# A nanobody against a cyanobacterial DUF2808 protein

The starting design was a nanobody (VHH) that lay along a strand and against neighbouring loops of its target, a DUF2808 domain-containing protein from Cyanobacteriota. All structures and effects came from computation, not from experiment.

Target sequence: MSRVSLLPMRRTLGWSIAACLLVTTVFAPSAAADTRKTFCHLNVKTPVLKKTQNSAKCQFSQFQGNAYVVMYPASRSPLEFQFPVAQQGLTYQRANYEEGVKFTTPFLTLKVFWADPGTDRKF

Starting binder: QLQLVESGGGLVQAGGSLRLSCTASGSTYHKGWFRQGPGKEREFVAHISNSGDSEYYVDSVKGRFTISRDNAKNTLYLQMNSLKSEDTAVYYCAANKRNVVTFNHWGKGTRVTVSS

Co-folded model of the target and the binder:
């Protein structure tokens, strides 16, 4: 009398493969970015990046650890900053504060304030 | 998808010269070279505007290294003269697109070894 009703073990492996197909949907950017109206101060250390307005309104967005900033200078096109999490500690440094976040590269510093700092820069 | 490919690395004696090239698969804007020496953090080397009217160098390479570009060939160059053992590193090409201030496109690097 066969007591082994476990013969269809190959069927369960097929379900595991189907679960791997769900991993491929992670490539789709379906999640909304965490986007925030902020205030930016930009210090550019190189003449290659032509100096613009030092302070302007900006948007801060973050998605899966990747940070994106769009600065809106009054007299020119928006400036885009991309800080991929994979590059943190390699091509830029990030420091978080209660009042905002600072990004530092060899040729610029970008401070993002959650509220209008006026002339008082805490960091 | 923008791709950057470095070439021209190799073994050279101290005091010698090498020319690095970086070819992009499409148009770029601001361009630069970075390097990472043995046991060191990646560091900035040189940076050029798209027009070529502005150049910027880290102090340790000023007067020895020259950055240039050929936009018609989508190619960035680094002429390295008077090489020193401390210039031994993997050299990386980096670029951005118009209105993107940060360098978000990187090559895989080319190795430069300076022997004494």
């Amino acid at each position: 009398m066969s007591r082994v009703s476990l013969l269809p073990m190959r069927r369960t492996l097929g379900w595991s493969i189907a679960a791997c197909l769900l991993v491929t949907t992670v490539f789709a950017p379906s999640a909304a970015a965490d986007t925030r109206k902020t205030f930016c101060h930009l210090n550019v250390k190189t003449p290659v990046l032509k100096k613009t307005q030092n302070s302007a309104k900006c948007q801060f967005s973050q998605f899966q650890g990747n940070a994106y900033v769009v600065m809106y200078p009054a007299s020119r096109s928006p400036l885009e900053f991309q800080f991929p999490v994979a590059q943190q500690g390699l091509t830029y440094q990030r420091a978080n504060y209660e009042e905002g976040v600072k990004f530092t590269t060899p040729f610029l510093t970008l401070k993002v304030f959650w509220a209008d700092p006026g002339t008082d820069r805490k960091f | 998808q923008l791709q950057l490919v470095e070439s021209g690395g190799g073994l050279v004696q101290a005091g010698g010269s090498l020319r690095l090239s970086c070819t992009a698969s499409g148009s770029t804007y601001h361009k630069g070279w970075f390097r990472q020496g043995p046991g060191k953090e990646r560091e900035f080397v040189a940076h050029i505007s798209n027009s070529g009217d502005s150049e910027y160098y880290v102090d340790s390479v000023k007067g020895r290294f020259t950055i240039s570009r050929d936009n018609a060939k989508n190619t960035l160059y680094l002429q390295m003269n008077s090489l020193k053992s401390e210039d031994t590193a993997v050299y990386y090409c980096a670029a951005n697109k118009r209105n993107v201030v940060t360098f978000n496109h990187w090559g895989k690097g080319t190795r430069v070894t300076v022997s004494s």

Numbering is sequential along each chain, not by an antibody scheme. In the binder's third variable loop, CDR3, Asn99 and Val101 formed backbone hydrogen bonds with target Glu80, while Thr102 and Asn104 bonded to the backbone of target Gln82. Binder His30, His47, Ser54 and Tyr56 met the target loop running from Thr46 to Leu49. Binder Phe44, Phe103 and Trp106 rested on target Pro106, Phe107 and Thr91, respectively.

## Around the target's Thr46 to Leu49 loop

The first candidate changed binder histidine 30 to phenylalanine and asparagine 104 to aspartate. His30 had touched target Val48 and Leu49, and Asn104 had hydrogen-bonded to target Gln82. As I read the prediction, the pair was a large loss for binding. No reliable pose emerged, and the effects of a larger ring and a new charge could not be separated.

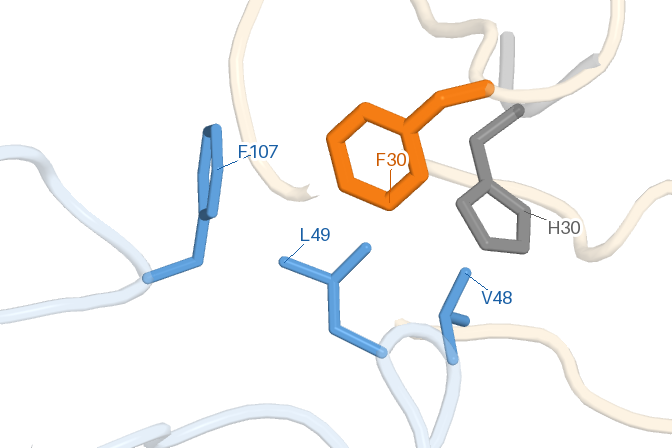
Histidine 30 to phenylalanine, overlaid on the parent's pose, with the old side chain gray, the new one orange, and target Val48, Leu49 and Phe107 blue. The close-ups each come from a single predicted structure, whose polar contacts are dashed; the text follows the consensus of the predictions, so the two can differ.

The next candidate changed histidine 30 to valine and tyrosine 56 to leucine, replacing rings that lay against target Val48 and Leu49, and against Thr46, respectively. Our model estimated that this diminished binding. It could not place the binder with confidence; perhaps branched side chains fitted this loop less well than flat rings.

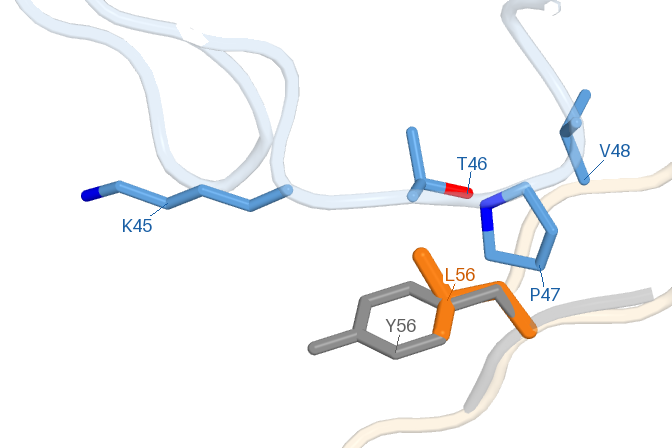
Tyrosine 56 to leucine, overlaid on the parent's pose, near target Lys45 through Val48.

Binder glutamate 55, which only grazed target Val48, was mutated to threonine. With threonine installed, the candidate was predicted to be a superior binder, and it became the parent for subsequent mutations. Thr55 merely brushed target Pro47 and Val48, so the contacts did not explain the gain.

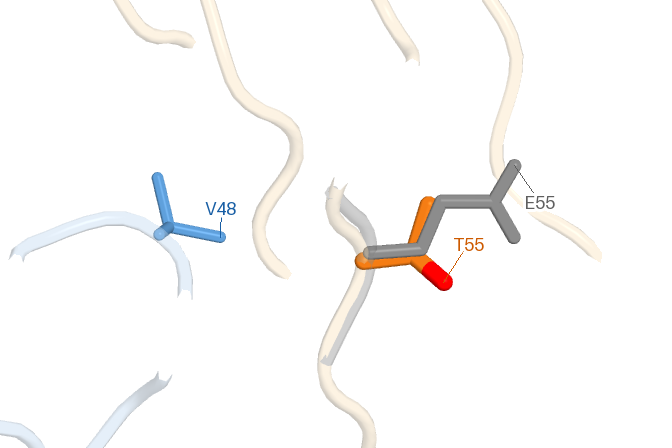
Glutamate 55 to threonine, near target Val48.

Threonine 55 to methionine came next, with asparagine 99 to alanine. Thr55 had skimmed the target loop, and Asn99 had paired backbones with target Glu80. The computed result was a loss for binding. Both contacts survived, and binder His47 even gained a hydrogen bond to target Thr46, leaving the cause unclear.

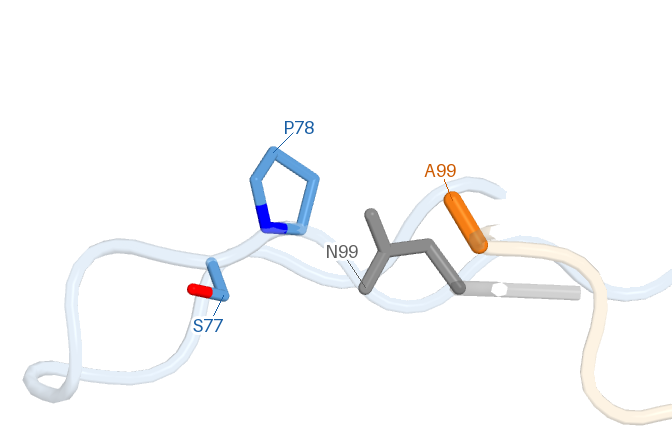
Asparagine 99 to alanine, near target Ser77 and Pro78.

Binder serine 49, in faint contact with target Val48, was changed to phenylalanine. The model estimated that this greatly diminished binding, and it found no dependable pose. A small residue with little contact does not necessarily have space beside it, and the ring probably did not fit.

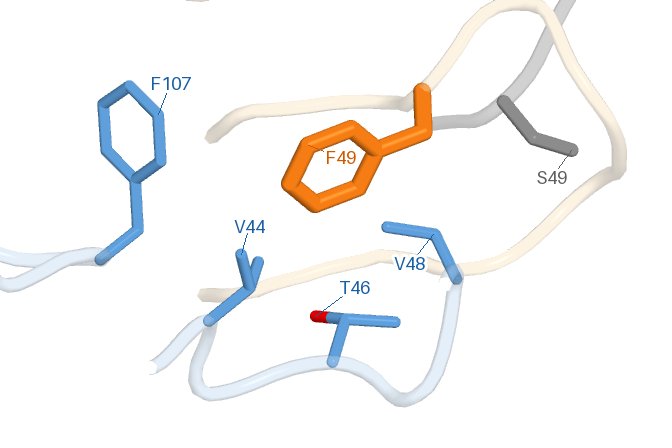
Serine 49 to phenylalanine, near target Val44, Thr46, Val48 and Phe107.

Binder tyrosine 56, which in this parent rested on target Thr46 and Pro47, was mutated to histidine. The result was expected to be a roughly equivalent binder, so the parent stayed. His56 kept both contacts, suggesting that a smaller ring sufficed. Elsewhere, binder Phe34 reached target Pro106, while binder His47 left target Leu49.

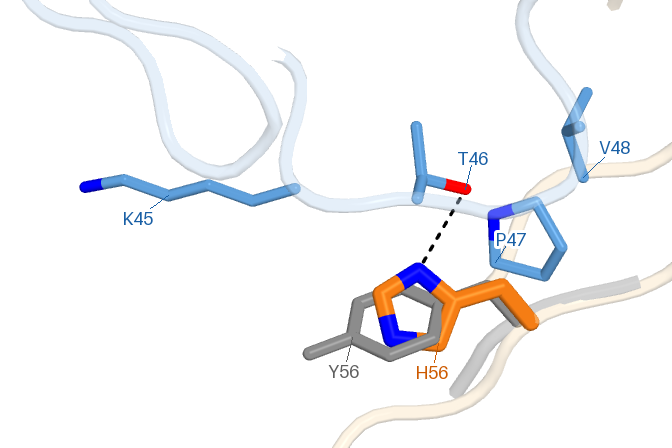
Tyrosine 56 to histidine, near target Lys45 through Val48.

Binder histidine 47, lying against target Val48 and Leu49, was changed to phenylalanine. I read the prediction as a large loss for binding. Phe47 touched target Val48 and Phe107, and binder Asn104 gained a hydrogen bond to target Gln82. Since packing persisted, histidine's smaller size or polar nitrogens may have been what mattered.

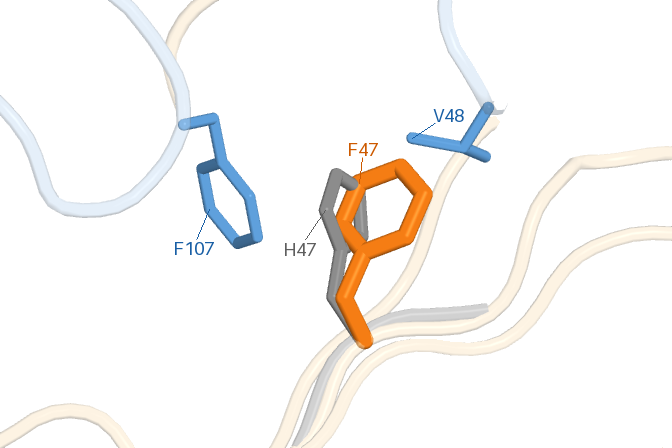
Histidine 47 to phenylalanine, with the parent overlaid on the new pose, near target Val48 and Phe107.

## CDR3 and its surroundings

Binder valine 100, which sat against target Glu80 and Gln82, was mutated to tyrosine. Our model estimated that binding fell sharply. Tyr100 touched only Glu80, binder Asn99 lost its backbone bond to that residue, and binder Val101 lost target Leu49. Binder His30 also traded target Val48 for Leu49. The bulky ring probably disturbed the pairing along the strand.

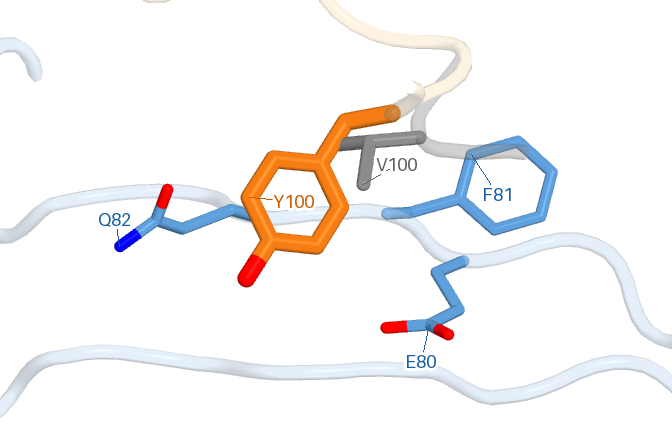
Valine 100 to tyrosine, near target Glu80, Phe81 and Gln82.

Binder lysine 97, which had no consistent contact with the target, was changed to isoleucine. With this mutation, the candidate was predicted to be a superior binder and became the parent. Ile97 made no lasting contact either, and binder Val101 lost target Leu49, so the contacts offered no explanation. An effect on the shape of CDR3 was one possibility.

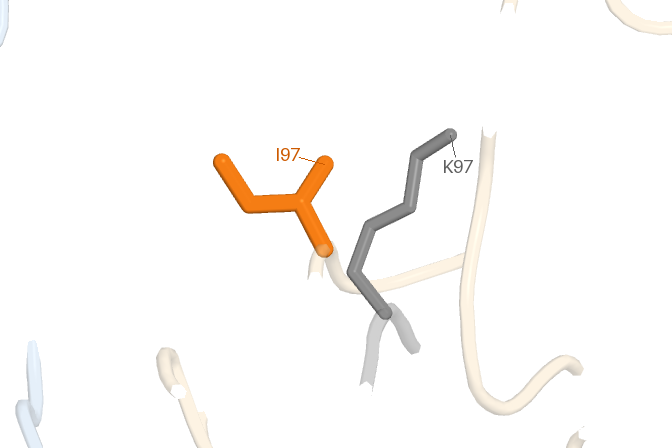
Lysine 97 to isoleucine, with no target residue close enough to draw.

Tyrosine 56 to histidine was tested on this parent too, where the tyrosine still lay on target Thr46 and Pro47. As modelled, it was essentially a non-event for binding and was not kept. His56 held only Pro47, while binder Val101 regained target Leu49 and binder Asn104 formed hydrogen bonds to target Gln87. These changes may have offset one another.

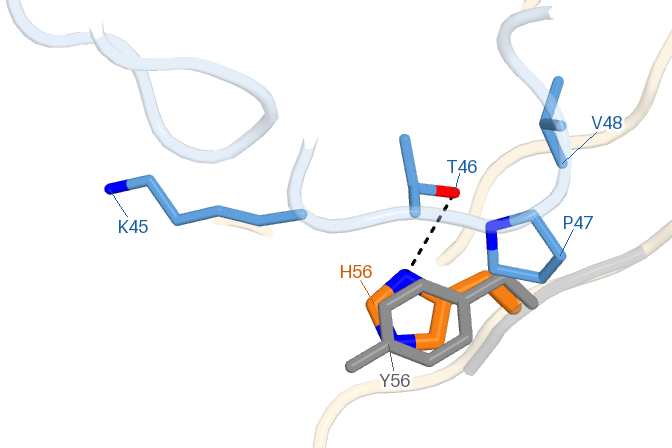
Tyrosine 56 to histidine, beside target Lys45 through Val48.

Another candidate combined histidine 47 to asparagine with valine 101 to arginine. His47 had hydrogen-bonded to target Thr46 and touched Val48 and Phe107; Val101 had nestled against target Leu79 and Phe81 while pairing backbones with Glu80. The model estimated that binding was greatly diminished, and the binder's placement became uncertain. A charge in a hydrophobic patch was a plausible cause, though neither mutation was tested alone.

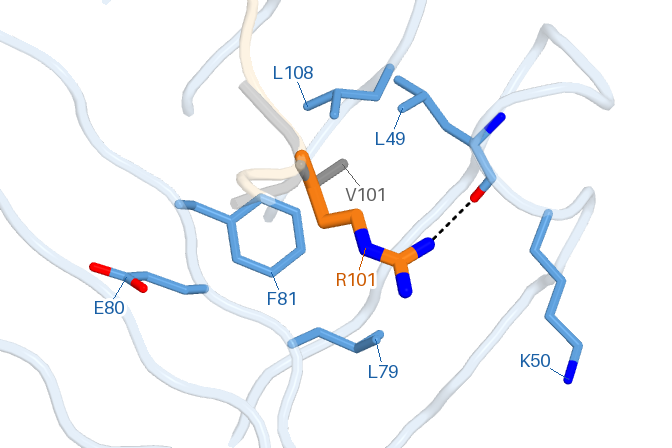
Valine 101 to arginine, near target Leu49, Leu79, Phe81 and Leu108.

Binder asparagine 99, whose backbone bonded to that of target Glu80, was mutated to aspartate. With aspartate installed, the candidate was expected to be a far inferior binder. It had no trustworthy pose. The two side chains are almost the same shape, so repulsion from the negatively charged Glu80 was a reasonable inference.

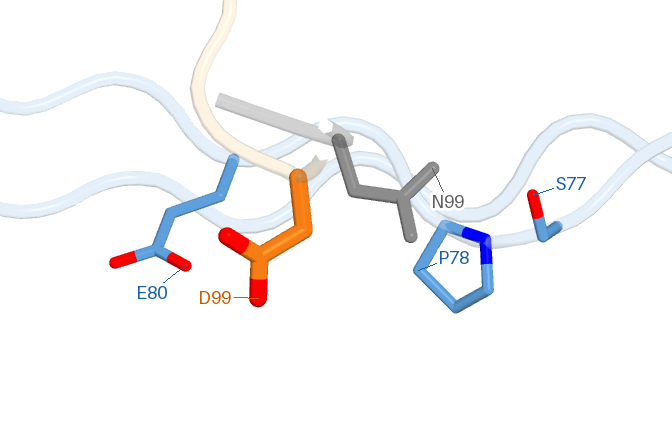
Asparagine 99 to aspartate, near target Ser77, Pro78 and Glu80.

Asparagine 104 to aspartate was then tested alone, at a residue that hydrogen-bonded to the backbone of target Gln82. The way I saw the prediction, this was a large loss for binding. No convincing pose remained. Asparagine's amide can donate a hydrogen bond whereas aspartate's carboxylate cannot, which likely mattered here.

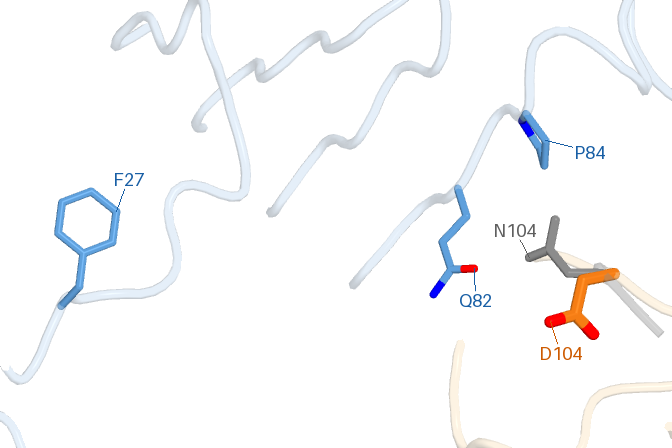
Asparagine 104 to aspartate, near target Phe27, Gln82 and Pro84.

Binder phenylalanine 103, which leaned on target Phe107, was changed to tryptophan. Our model estimated a steep drop in binding and could not settle on a pose. The larger double ring probably exceeded the available space.

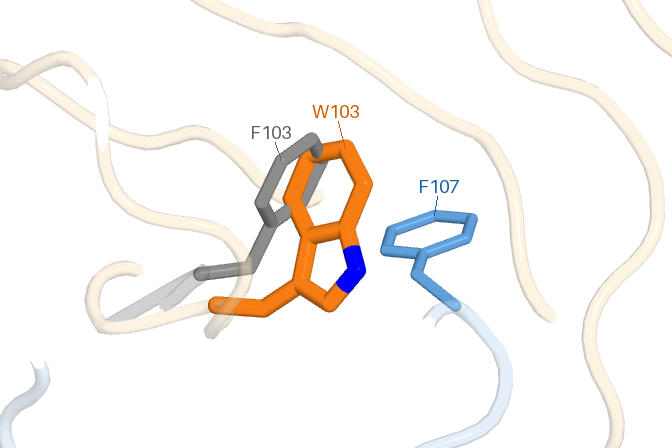
Phenylalanine 103 to tryptophan, overlaid on the parent's pose, near target Phe107.

## The loop and strand contacts side by side

Lysine 31 to methionine was paired with tyrosine 56 to histidine. Lys31 had no persistent target contact, and Tyr56 lay on target Thr46 and Pro47. With both installed, the candidate was predicted to be a superior binder and became the parent. His56 kept both contacts, Met31 made no stable one, and binder Asn104 gained hydrogen bonds to target Gln87. His56 alone had produced those bonds on the same parent without a gain, which pointed to Met31, alone or together with His56, for reasons the contacts did not reveal.

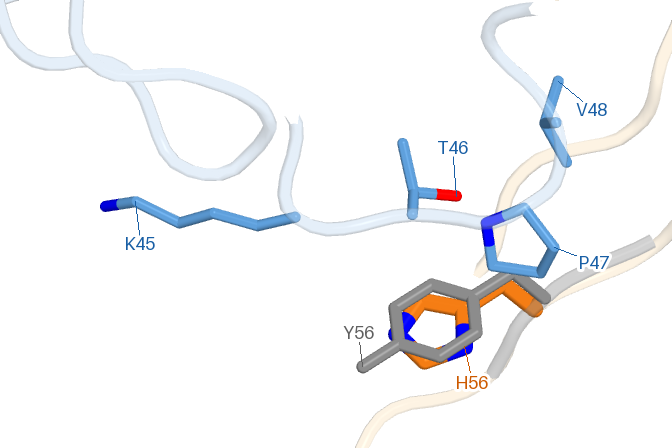
Tyrosine 56 to histidine, alongside target Lys45 through Val48.

Binder valine 101, which touched target Leu79 and Phe81 and paired backbones with Glu80, was mutated to lysine. The computed outcome was a large loss for binding, with no reliable pose. This echoed the candidate carrying Arg101 and suggested that the hydrophobic patch accommodated long, charged side chains poorly.

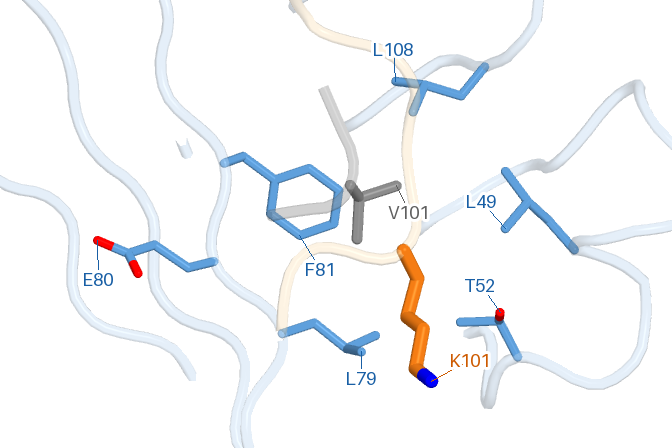
Valine 101 to lysine, near target Leu49, Leu79, Phe81 and Leu108.

Histidine 56 to serine came with threonine 102 to leucine. His56 had rested on target Thr46 and Pro47; Thr102 had lain along target Phe81, Gln82 and Phe83 and bonded to the Gln82 backbone. The model estimated that the pair greatly diminished binding, and the pose was uncertain. Losing the ring at 56, or exchanging a small polar residue for a bulkier one at 102, could each have contributed.

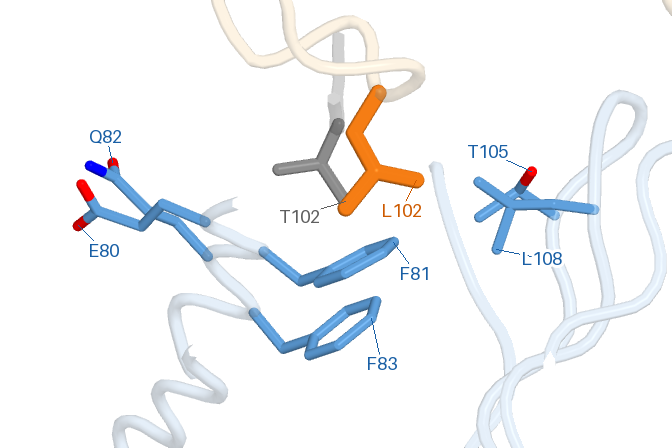
Threonine 102 to leucine, overlaid on the parent's pose, near target Phe81, Gln82 and Phe83.

Histidine 56 to glutamine was combined with valine 100 to tyrosine. His56 had contacted target Thr46 and Pro47, and Val100 target Glu80 and Gln82. With these installed, the candidate was expected to be a far inferior binder. The pose shifted: Gln56 kept only Pro47, Tyr100 added target Tyr68, and binder Arg98 formed a salt bridge with target Glu80. Binder Phe44 moved from target Pro106 to Thr46, while binder His30 and His47 lost target Val48 and Phe107, respectively. The new contacts apparently did not repay the lost packing. Tyr100 had been damaging alone and was the likelier culprit.

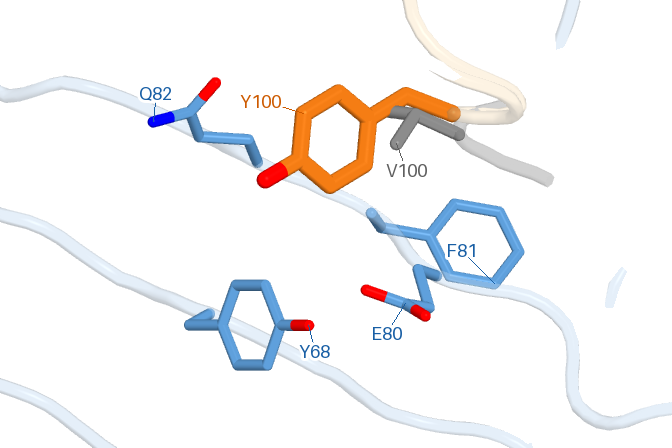
Valine 100 to tyrosine, near target Tyr68, Glu80, Phe81 and Gln82.

Binder threonine 102, which lay along target Phe81 to Phe83 and bonded to the Gln82 backbone, was changed to proline. I read the prediction as a large loss for binding. No credible pose was found. Proline lacks both a hydroxyl and a backbone NH and restricts the chain, so it probably disrupted the fit along the strand.

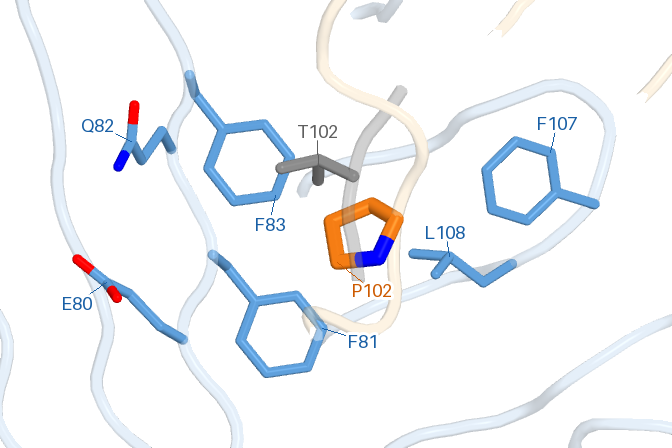
Threonine 102 to proline, near target Phe81, Gln82, Phe83 and Phe107.

## The whole interface

The best design of the series carried lysine 31 to methionine, glutamate 55 to threonine, tyrosine 56 to histidine and lysine 97 to isoleucine. It was predicted to bind far better than the start, with a confidently modelled interface.

Final binder: QLQLVESGGGLVQAGGSLRLSCTASGSTYHMGWFRQGPGKEREFVAHISNSGDSTHYVDSVKGRFTISRDNAKNTLYLQMNSLKSEDTAVYYCAANIRNVVTFNHWGKGTRVTVSS

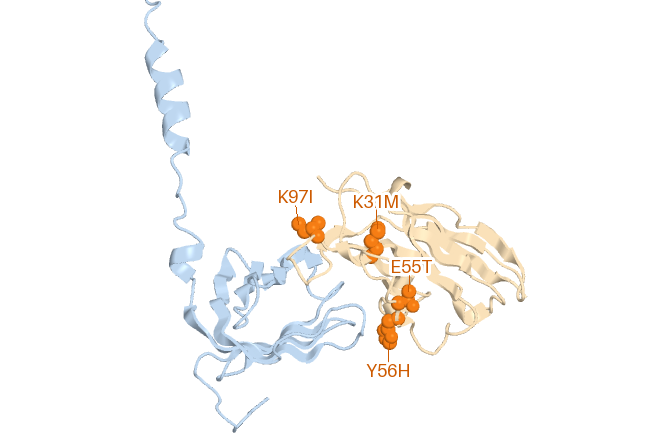
The final complex, with the target pale blue, the binder pale orange and the side chains that differ from the start as orange spheres.

The predictions favored a binder whose residues 99 to 104 ran closely along the target's Leu79 to Phe83 strand. That meant asparagine at 99 and 104, compact valines at 100 and 101, threonine at 102, and phenylalanine at 103 against target Phe107. Facing the target's Thr46 to Leu49 loop, they favored histidine at binder position 47, a small residue at 49 and a ring, tyrosine or histidine, at 56. Binder His30 also seemed worth keeping, though it was never mutated alone.

Each predicted gain involved replacing a charged binder residue that made little or no target contact, at 31, 55 or 97. The changes to avoid, by these predictions, were negative charge at 99 or 104, positive charge at 101, proline at 102, and larger aromatic side chains at 47, 49, 100 or 103.